# A nanobody against N-glycosidase YbiA

The target is the bacterial N-glycosidase YbiA.

Target sequence: MSNTISYFKGNYRWLSNFERCQIYYNGVMYQCVESAYQAQKTVNEKVRWIFSNLDGREAKALGQEIHVRNDWEEVKLDVMHDLIWIKFNIPRFKQLLLATGDMEIIEGNYWGDTFWGVYRGTGENHLGKIIMDIREEIVEETKVKEDA

Starting nanobody, numbered sequentially rather than by an antibody scheme: QVQLQESGGGLVQAGGSLRLSCAASGRTRFIRITGWFRQAPGKEREFVAAITNRVSDSKYVDSVKGRFTISRDNSKNTVYLEMNSLKPEDTAVYYCGADNNVNVPIGEPESYDYWGQGTQVTVSS

The two are predicted to dock like this:
Amino acid sequence: MSNTISYFKGNYRWLSNFERCQIYYNGVMYQCVESAYQAQKTVNEKVRWIFSNLDGREAKALGQEIHVRNDWEEVKLDVMHDLIWIKFNIPRFKQLLLATGDMEIIEGNYWGDTFWGVYRGTGENHLGKIIMDIREEIVEETKVKEDA
Amino acid sequence: QVQLQESGGGLVQAGGSLRLSCAASGRTRFIRITGWFRQAPGKEREFVAAITNRVSDSKYVDSVKGRFTISRDNSKNTVYLEMNSLKPEDTAVYYCGADNNVNVPIGEPESYDYWGQGTQVTVSS
Repeated sequence: MSNTISYFKGNYRWLSNFERCQIYYNGVMYQCVESAYQAQKTVNEKVRWIFSNLDGREAKALGQEIHVRNDWEEVKLDVMHDLIWIKFNIPRFKQLLLATGDMEIIEGNYWGDTFWGVYRGTGENHLGKIIMDIREEIVEETKVKEDA
Repeated sequence: QVQLQESGGGLVQAGGSLRLSCAASGRTRFIRITGWFRQAPGKEREFVAAITNRVSDSKYVDSVKGRFTISRDNSKNTVYLEMNSLKPEDTAVYYCGADNNVNVPIGEPESYDYWGQGTQVTVSS
């Protein structure tokens, strides 16, 4: 068996930001991580609320058309980190993530994303790194509760 | 475990200012939200302001908007509440609360797992 998850497909589809799960963030309930993420590109609450009705594909498309907040490039990693934390504290997803043990997690892709993932062996894999960091945080949180 | 310590309370004349601090210690890397609440004698603990630790988004109860500012020092595990134009009705014990999740109703005390001991703010006429 591989020590590396290389694509969020098949048995690992649950790692995808497009996987449906309830994400409550900043007062709005979203259908998946991607919808919540795209909504945070604006500070306008009415526009954010529109994203609550969108699946990940629709949200990504709308996110390319809205006016993006001036500090987006400064906050987008932190936004993603908060959203991934929310997702993997949902019991089903937490259990799946913990079952990966210490496997390397890489968001491989075919569309050329080298910031969030890896394309043709190249990329920063920020999404995979966030997921692995949160896996570690969950393990550490569990140890704190057991020691108390 | 996370420990929270408020400081900066005291007695001040109406129209004055105070700056409260909420210093966190212990396993602080897991904190994702910090809130300020206040409780006057005989009343329930009420929401004042909250800030998210990673993104630094802030929210306020309407009665303090424009007068109070919540902020976070990225390097010190400390959240501040700058209180200006203080009124007698702001008199209360001020508590900071913290939680590991941002997906909670931020105005509800039950959303916060960790609490400080409180600091008294008294605003005289």

All structures and effects on binding described here come from computational prediction, not from laboratory measurement.

## Trial 1: R54H/V55K/D57T/N103Q

The binder with R54H/V55K/D57T/N103Q is predicted to fall far short of the starting design, our first reference. In that design's CDR2, R54 forms a salt bridge with target D78, V55 rests against target D78 and V79, and D57 pairs with target R69. In CDR3, N103 lies against target Y24 and I86.

The variant cannot be placed reliably on the target, so its contacts are unknown. Losing the charge pairs is a plausible cost, but no single replacement can be blamed.

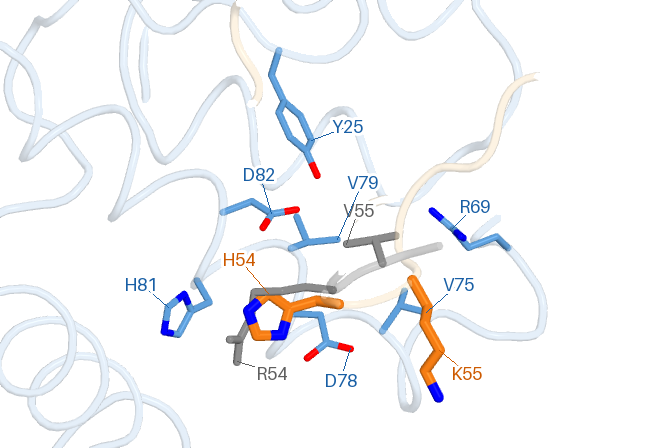
R54H and V55K near target D78, V79, H81 and D82, with old side chains in gray, new ones in orange and target residues in blue. Throughout, dashed lines are the polar contacts of just the one model drawn; the text follows the consensus of the predictions, so the two can differ.

## Trial 2: N103E

Placed in the reference, N103E seems unfavorable to predicted binding. It swaps the neutral amide beside target Y24 and I86 for a longer, negatively charged side chain. A carboxylate may be poorly accommodated on this largely nonpolar patch, although no dependable model of the new complex is available to check that.

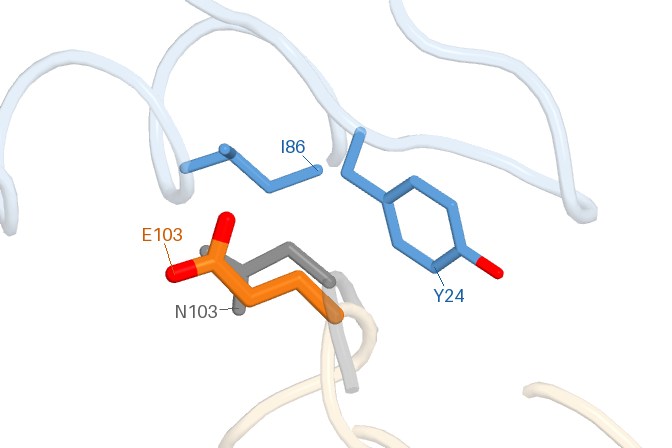
N103E beside target Y24 and I86.

## Trial 3: V104F

Against the target, the V104F variant is predicted to perform worse than the reference. Binder V104, in CDR3, only grazes target Y24. A phenylalanine could in principle stack with that tyrosine, but the binder's placement becomes uncertain instead. Perhaps the extra bulk disturbs the loop.

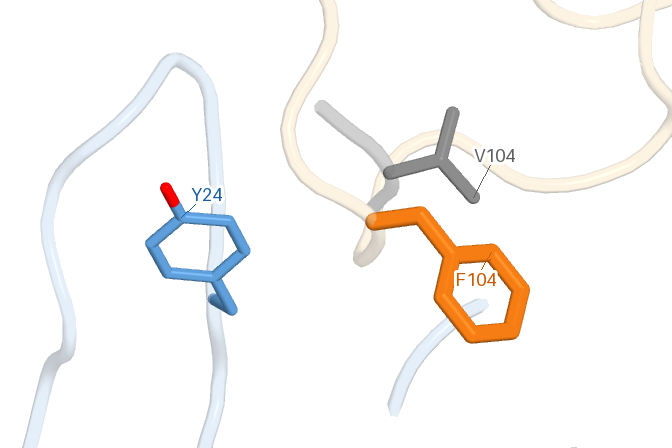
V104F next to target Y24.

## Trial 4: D57E

Given D57E, predicted binding rises sharply. Binder D57 hydrogen-bonds to target N26 and forms a salt bridge with target R69. Glutamate keeps these interactions and also pairs with target R48, so the likely benefit is the same charge with a longer reach.

Elsewhere, binder N101 settles against target W85, while binder N100 loses its hydrogen bonds to target W85 and E141, and binder Q1 leaves target V144. This variant becomes the reference.

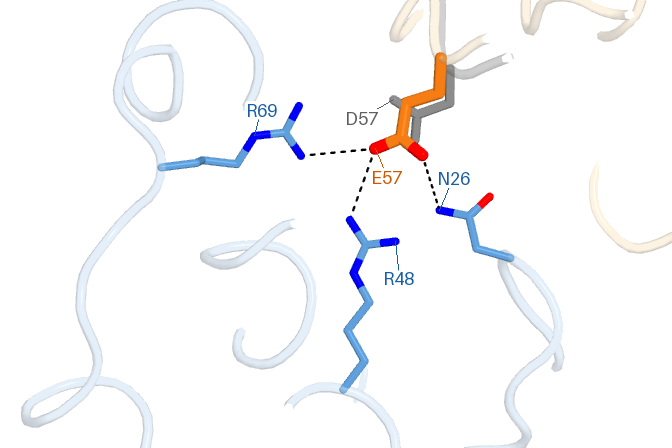
D57E with target N26, R48 and R69.

## Trial 5: R54Y

Modeling suggests that, upon R54Y, the binder loses much of its affinity. Binder R54 lies along target D78, H81 and D82, an acidic patch that suits a flexible, positive side chain. Tyrosine cannot reproduce the salt bridge to target D78, which probably contributes to the loss, though the variant's own contacts cannot be determined.

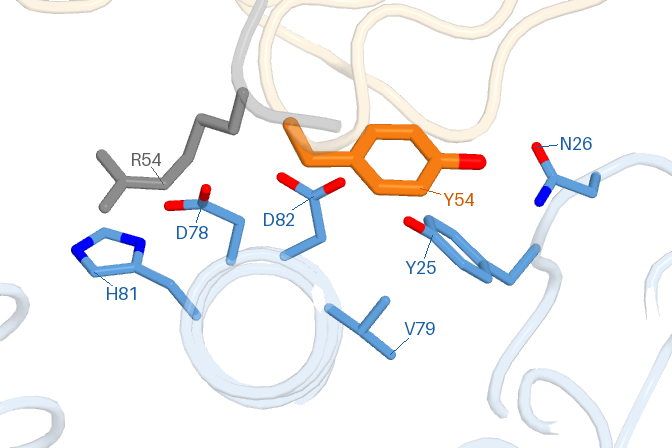
R54Y, laid onto the earlier design's pose, near target D78, H81 and D82.

## Trial 6: V55T

The binder with V55T is predicted to underperform the reference by a wide margin. Threonine has nearly the shape of valine, with a hydroxyl in place of a methyl, and both sit against target D78 and V79. The contacts therefore do not explain the result. Partly burying a hydroxyl may be costly in this particular design.

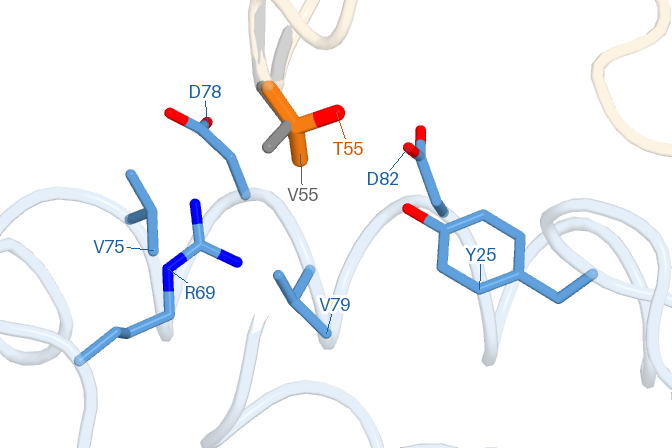
V55T among target V75, D78 and V79.

## Trial 7: F30K/R32Y/V55H/N101V

In the reference, F30K/R32Y/V55H/N101V appears highly unfavorable to modeled binding. Before the change, F30 in CDR1 leans on target E137 and E140, and nearby binder R32 forms a salt bridge with target E137. Binder R32 and N101 both touch target W85, while binder V55 meets target D78 and V79.

No trustworthy arrangement emerges for the variant. Removing the arginine's charge or enlarging the valine could each hurt, but their effects cannot be separated from the rest.

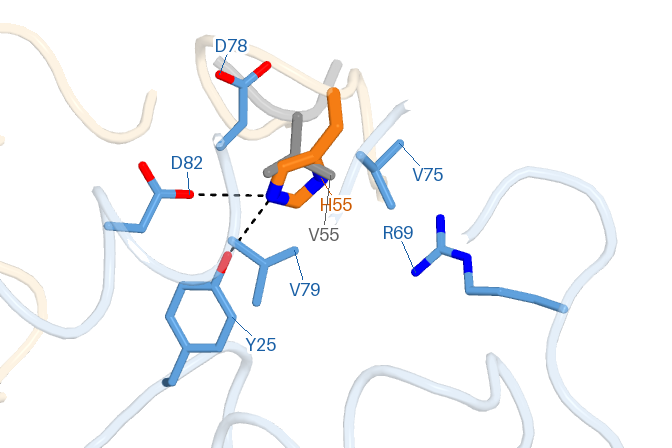
V55H near target V75, D78 and V79.

## Trial 8: K59N

The K59N variant is computed to perform worse against the target than the reference. Binder K59, in CDR2, forms a salt bridge with target E45 in the starting design but only brushes it in the reference. Asparagine makes no lasting contact, and binder N103 also slips off target Y24. Even a loosely placed lysine may supply useful electrostatic attraction.

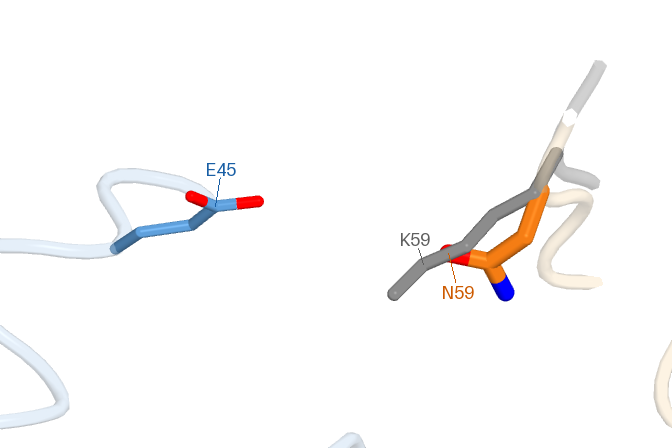
K59N with target E45.

## Trial 9: T52L

With T52L, predicted binding rises greatly. Binder T52, in CDR2, has no consistent contact with the target, whereas leucine reaches target Y25 and N26. Hydrogen bonds also appear from binder K59 to target N26 and from binder N103 to the backbone of target Y24.

The larger nonpolar side chain probably fills unused space and helps seat its neighbors. T52L joins D57E in the reference.

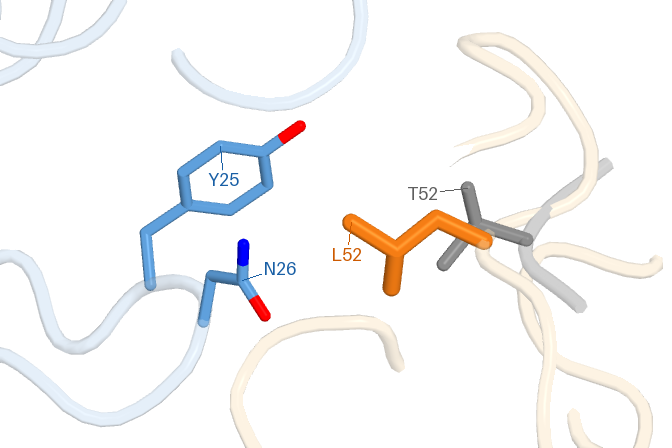
T52L beside target Y25 and N26.

## Trial 10: V104I

Modeling suggests that the binder loses affinity upon V104I. Isoleucine, like valine, only skims target Y24, and the differences arise elsewhere. Binder N100 and N101 gain hydrogen bonds to target W85, but binder L52 and K59 lose their contacts with target N26, and binder R27 fits less closely against target E140. As with V104F, added bulk may shift the loop without offering any direct benefit.

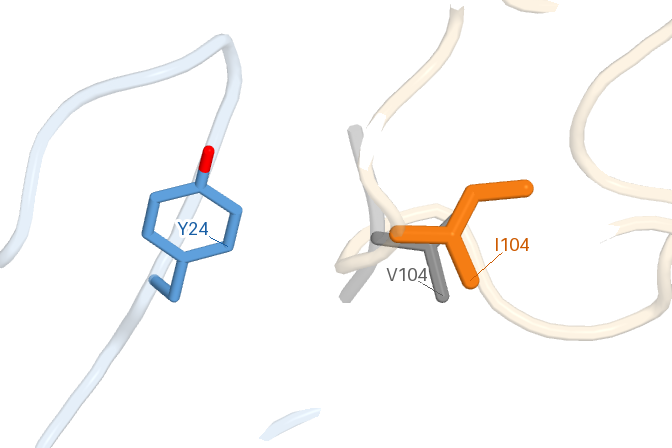
V104I next to target Y24.

## Trial 11: R32P/N100S/N103G/V104I

The binder with R32P/N100S/N103G/V104I is expected to bind far more weakly than the reference. Proline at binder position 32 gives up the salt bridge to target E137 and most of the contact with target W85. Binder G103 loses the hydrogen bond to target Y24 and scarcely meets Y24 or I86. Binder positions 100 and 104 remain peripheral.

CDR1 also rearranges: R27 switches its salt bridge from target E140 to E137, R29 loses its bridge to target E140, and F30 trades target E140 for H81 and W85. R32P is a reasonable suspect, but it is not isolated, and V104I is already unfavorable alone.

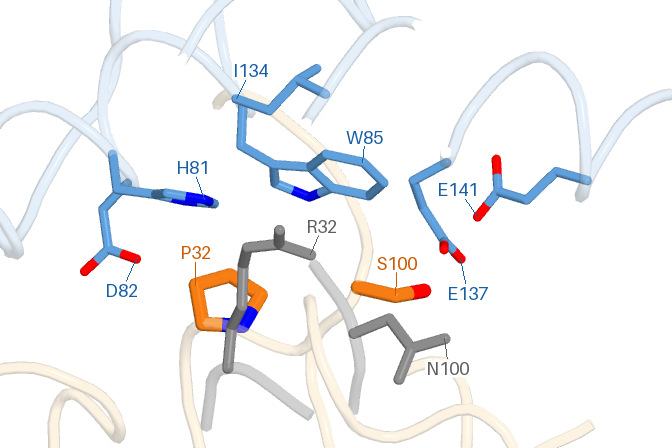
R32P and N100S near target W85, E137 and E141.

## Trial 12: R32H/L52I/N101S/V104L

Introduced into the reference, R32H/L52I/N101S/V104L seems very unfavorable to predicted binding. The replacements alter binder R32 and N101 at target W85, binder L52 at target Y25 and N26, and binder V104 near target Y24. The new complex is too uncertain to read. Histidine, shorter and mostly neutral, is probably a poor partner for target E137, but the other replacements may matter as much.

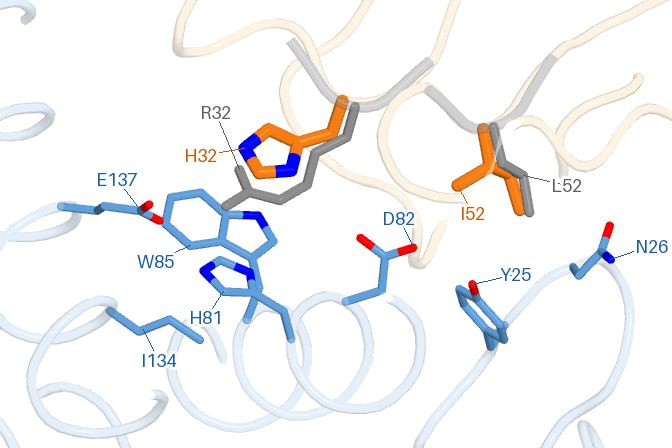
R32H and L52I with target Y25, N26, W85 and E137.

## Trial 13: F30Y

Against the target, the F30Y variant is predicted to perform about on par with the reference. The ring still lies on target E137 and E140, and its new hydroxyl hydrogen-bonds to E140. Meanwhile, binder R29 loses its salt bridge to target E140, and binder N103 its hydrogen bond to target Y24. The gain and losses may cancel, and F30Y is not carried forward.

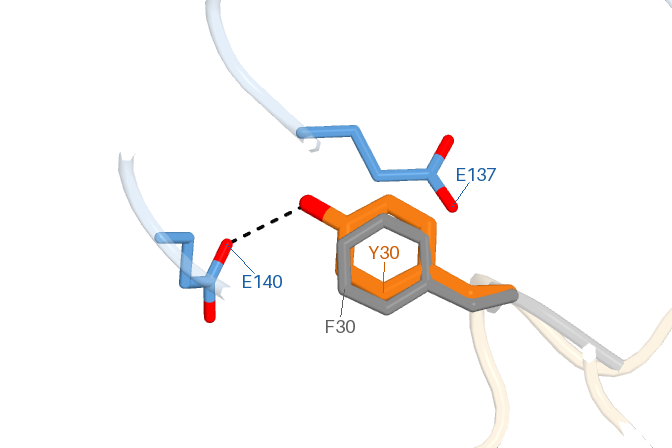
F30Y beside target E137 and E140.

## Trial 14: R32E/L52N/V102L/N103K

Given R32E/L52N/V102L/N103K, computed binding drops steeply. In the reference, binder V102 nestles among target Y25, D82, W85 and I86, where leucine may be too large. R32E would put a negative charge opposite target E137, L52N a polar group against target Y25, and N103K a charge beside target Y24 and I86. Any of these could hurt, and without a credible structure of the variant complex they remain conjectures.

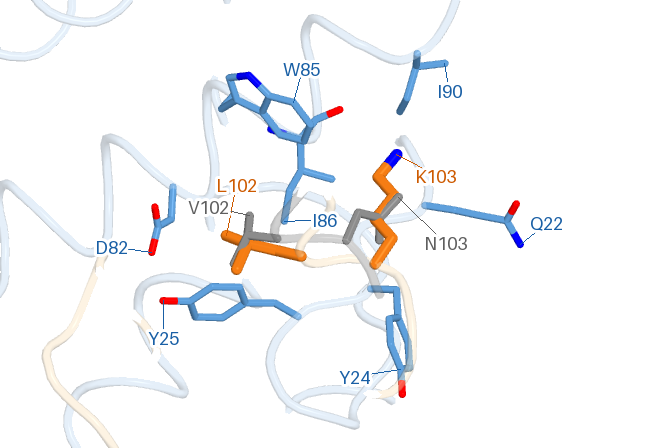
N103K and V102L, laid onto the earlier design's pose, near target Y24, Y25, W85 and I86.

## Trial 15: F30S/V55T/N103G/P105E

Modeling suggests that, upon F30S/V55T/N103G/P105E, the binder gains affinity. In CDR3, P105 rests on target Y24, and its replacement E105 hydrogen-bonds to that residue. Binder T55 touches target V75 as well as D78 and V79. The smaller binder residues keep only faint contact, S30 with target E137 and G103 with target Y24 and I86. Binder N100 regains its backbone hydrogen bond to target W85, while binder R27 leaves target E140 and binder L52 leaves target N26.

All four replacements are carried forward, and none can be credited alone. Notice that V55T is strongly unfavorable by itself in trial 6. Either its new surroundings suit it better, or the other replacements outweigh its cost.

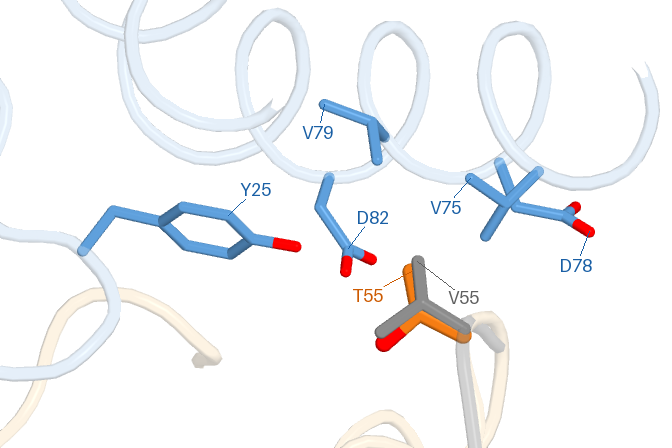
V55T with target Y25, V75, D78, V79 and D82.

## The final design

The best design overall is that of trial 15. It carries F30S/T52L/V55T/D57E/N103G/P105E, has a confidently modeled interface, and is predicted to bind far better than the starting design.

Final sequence: QVQLQESGGGLVQAGGSLRLSCAASGRTRSIRITGWFRQAPGKEREFVAAILNRTSESKYVDSVKGRFTISRDNSKNTVYLEMNSLKPEDTAVYYCGADNNVGVEIGEPESYDYWGQGTQVTVSS

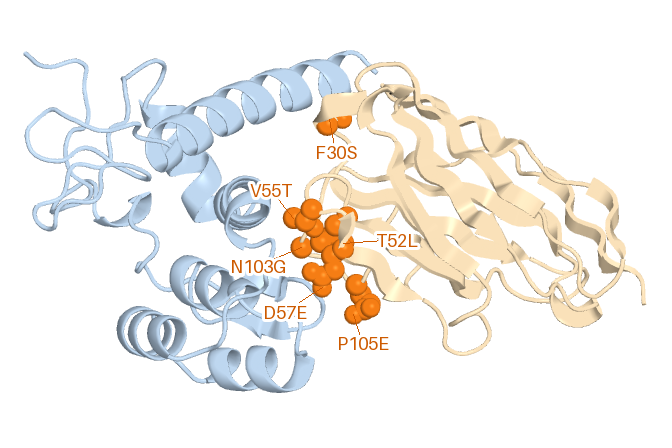
The whole final complex, with the target in pale blue, the binder in pale orange and side chains that differ from the start as orange spheres.

## What this target wants from a binder

The predictions favor complementary charges with enough reach. The clearest cases are glutamate at binder position 57, facing target R48 and N26, and arginine at 54, facing target D78. Lysine at binder position 59, near target E45, is preferred to asparagine. Binder R32, at target W85 and E137, also looks worth keeping, although it is only ever replaced alongside other residues.

They also favor nonpolar contact around target Y25, supplied by binder L52 and, on less direct evidence, binder V102, which extends to target I86. Hydrogen bonds from binder N100 to target W85 and E141, and from binder E105 to target Y24, accompany this packing, though their separate worth is untested.

The predictions argue against removing the positive charges at binder positions 32, 54 and 59, enlarging V104, or placing glutamate at 103. Binder position 30 appears tolerant. Position 55 seems best kept small, and even the choice between valine and threonine should be judged together with the rest of the design.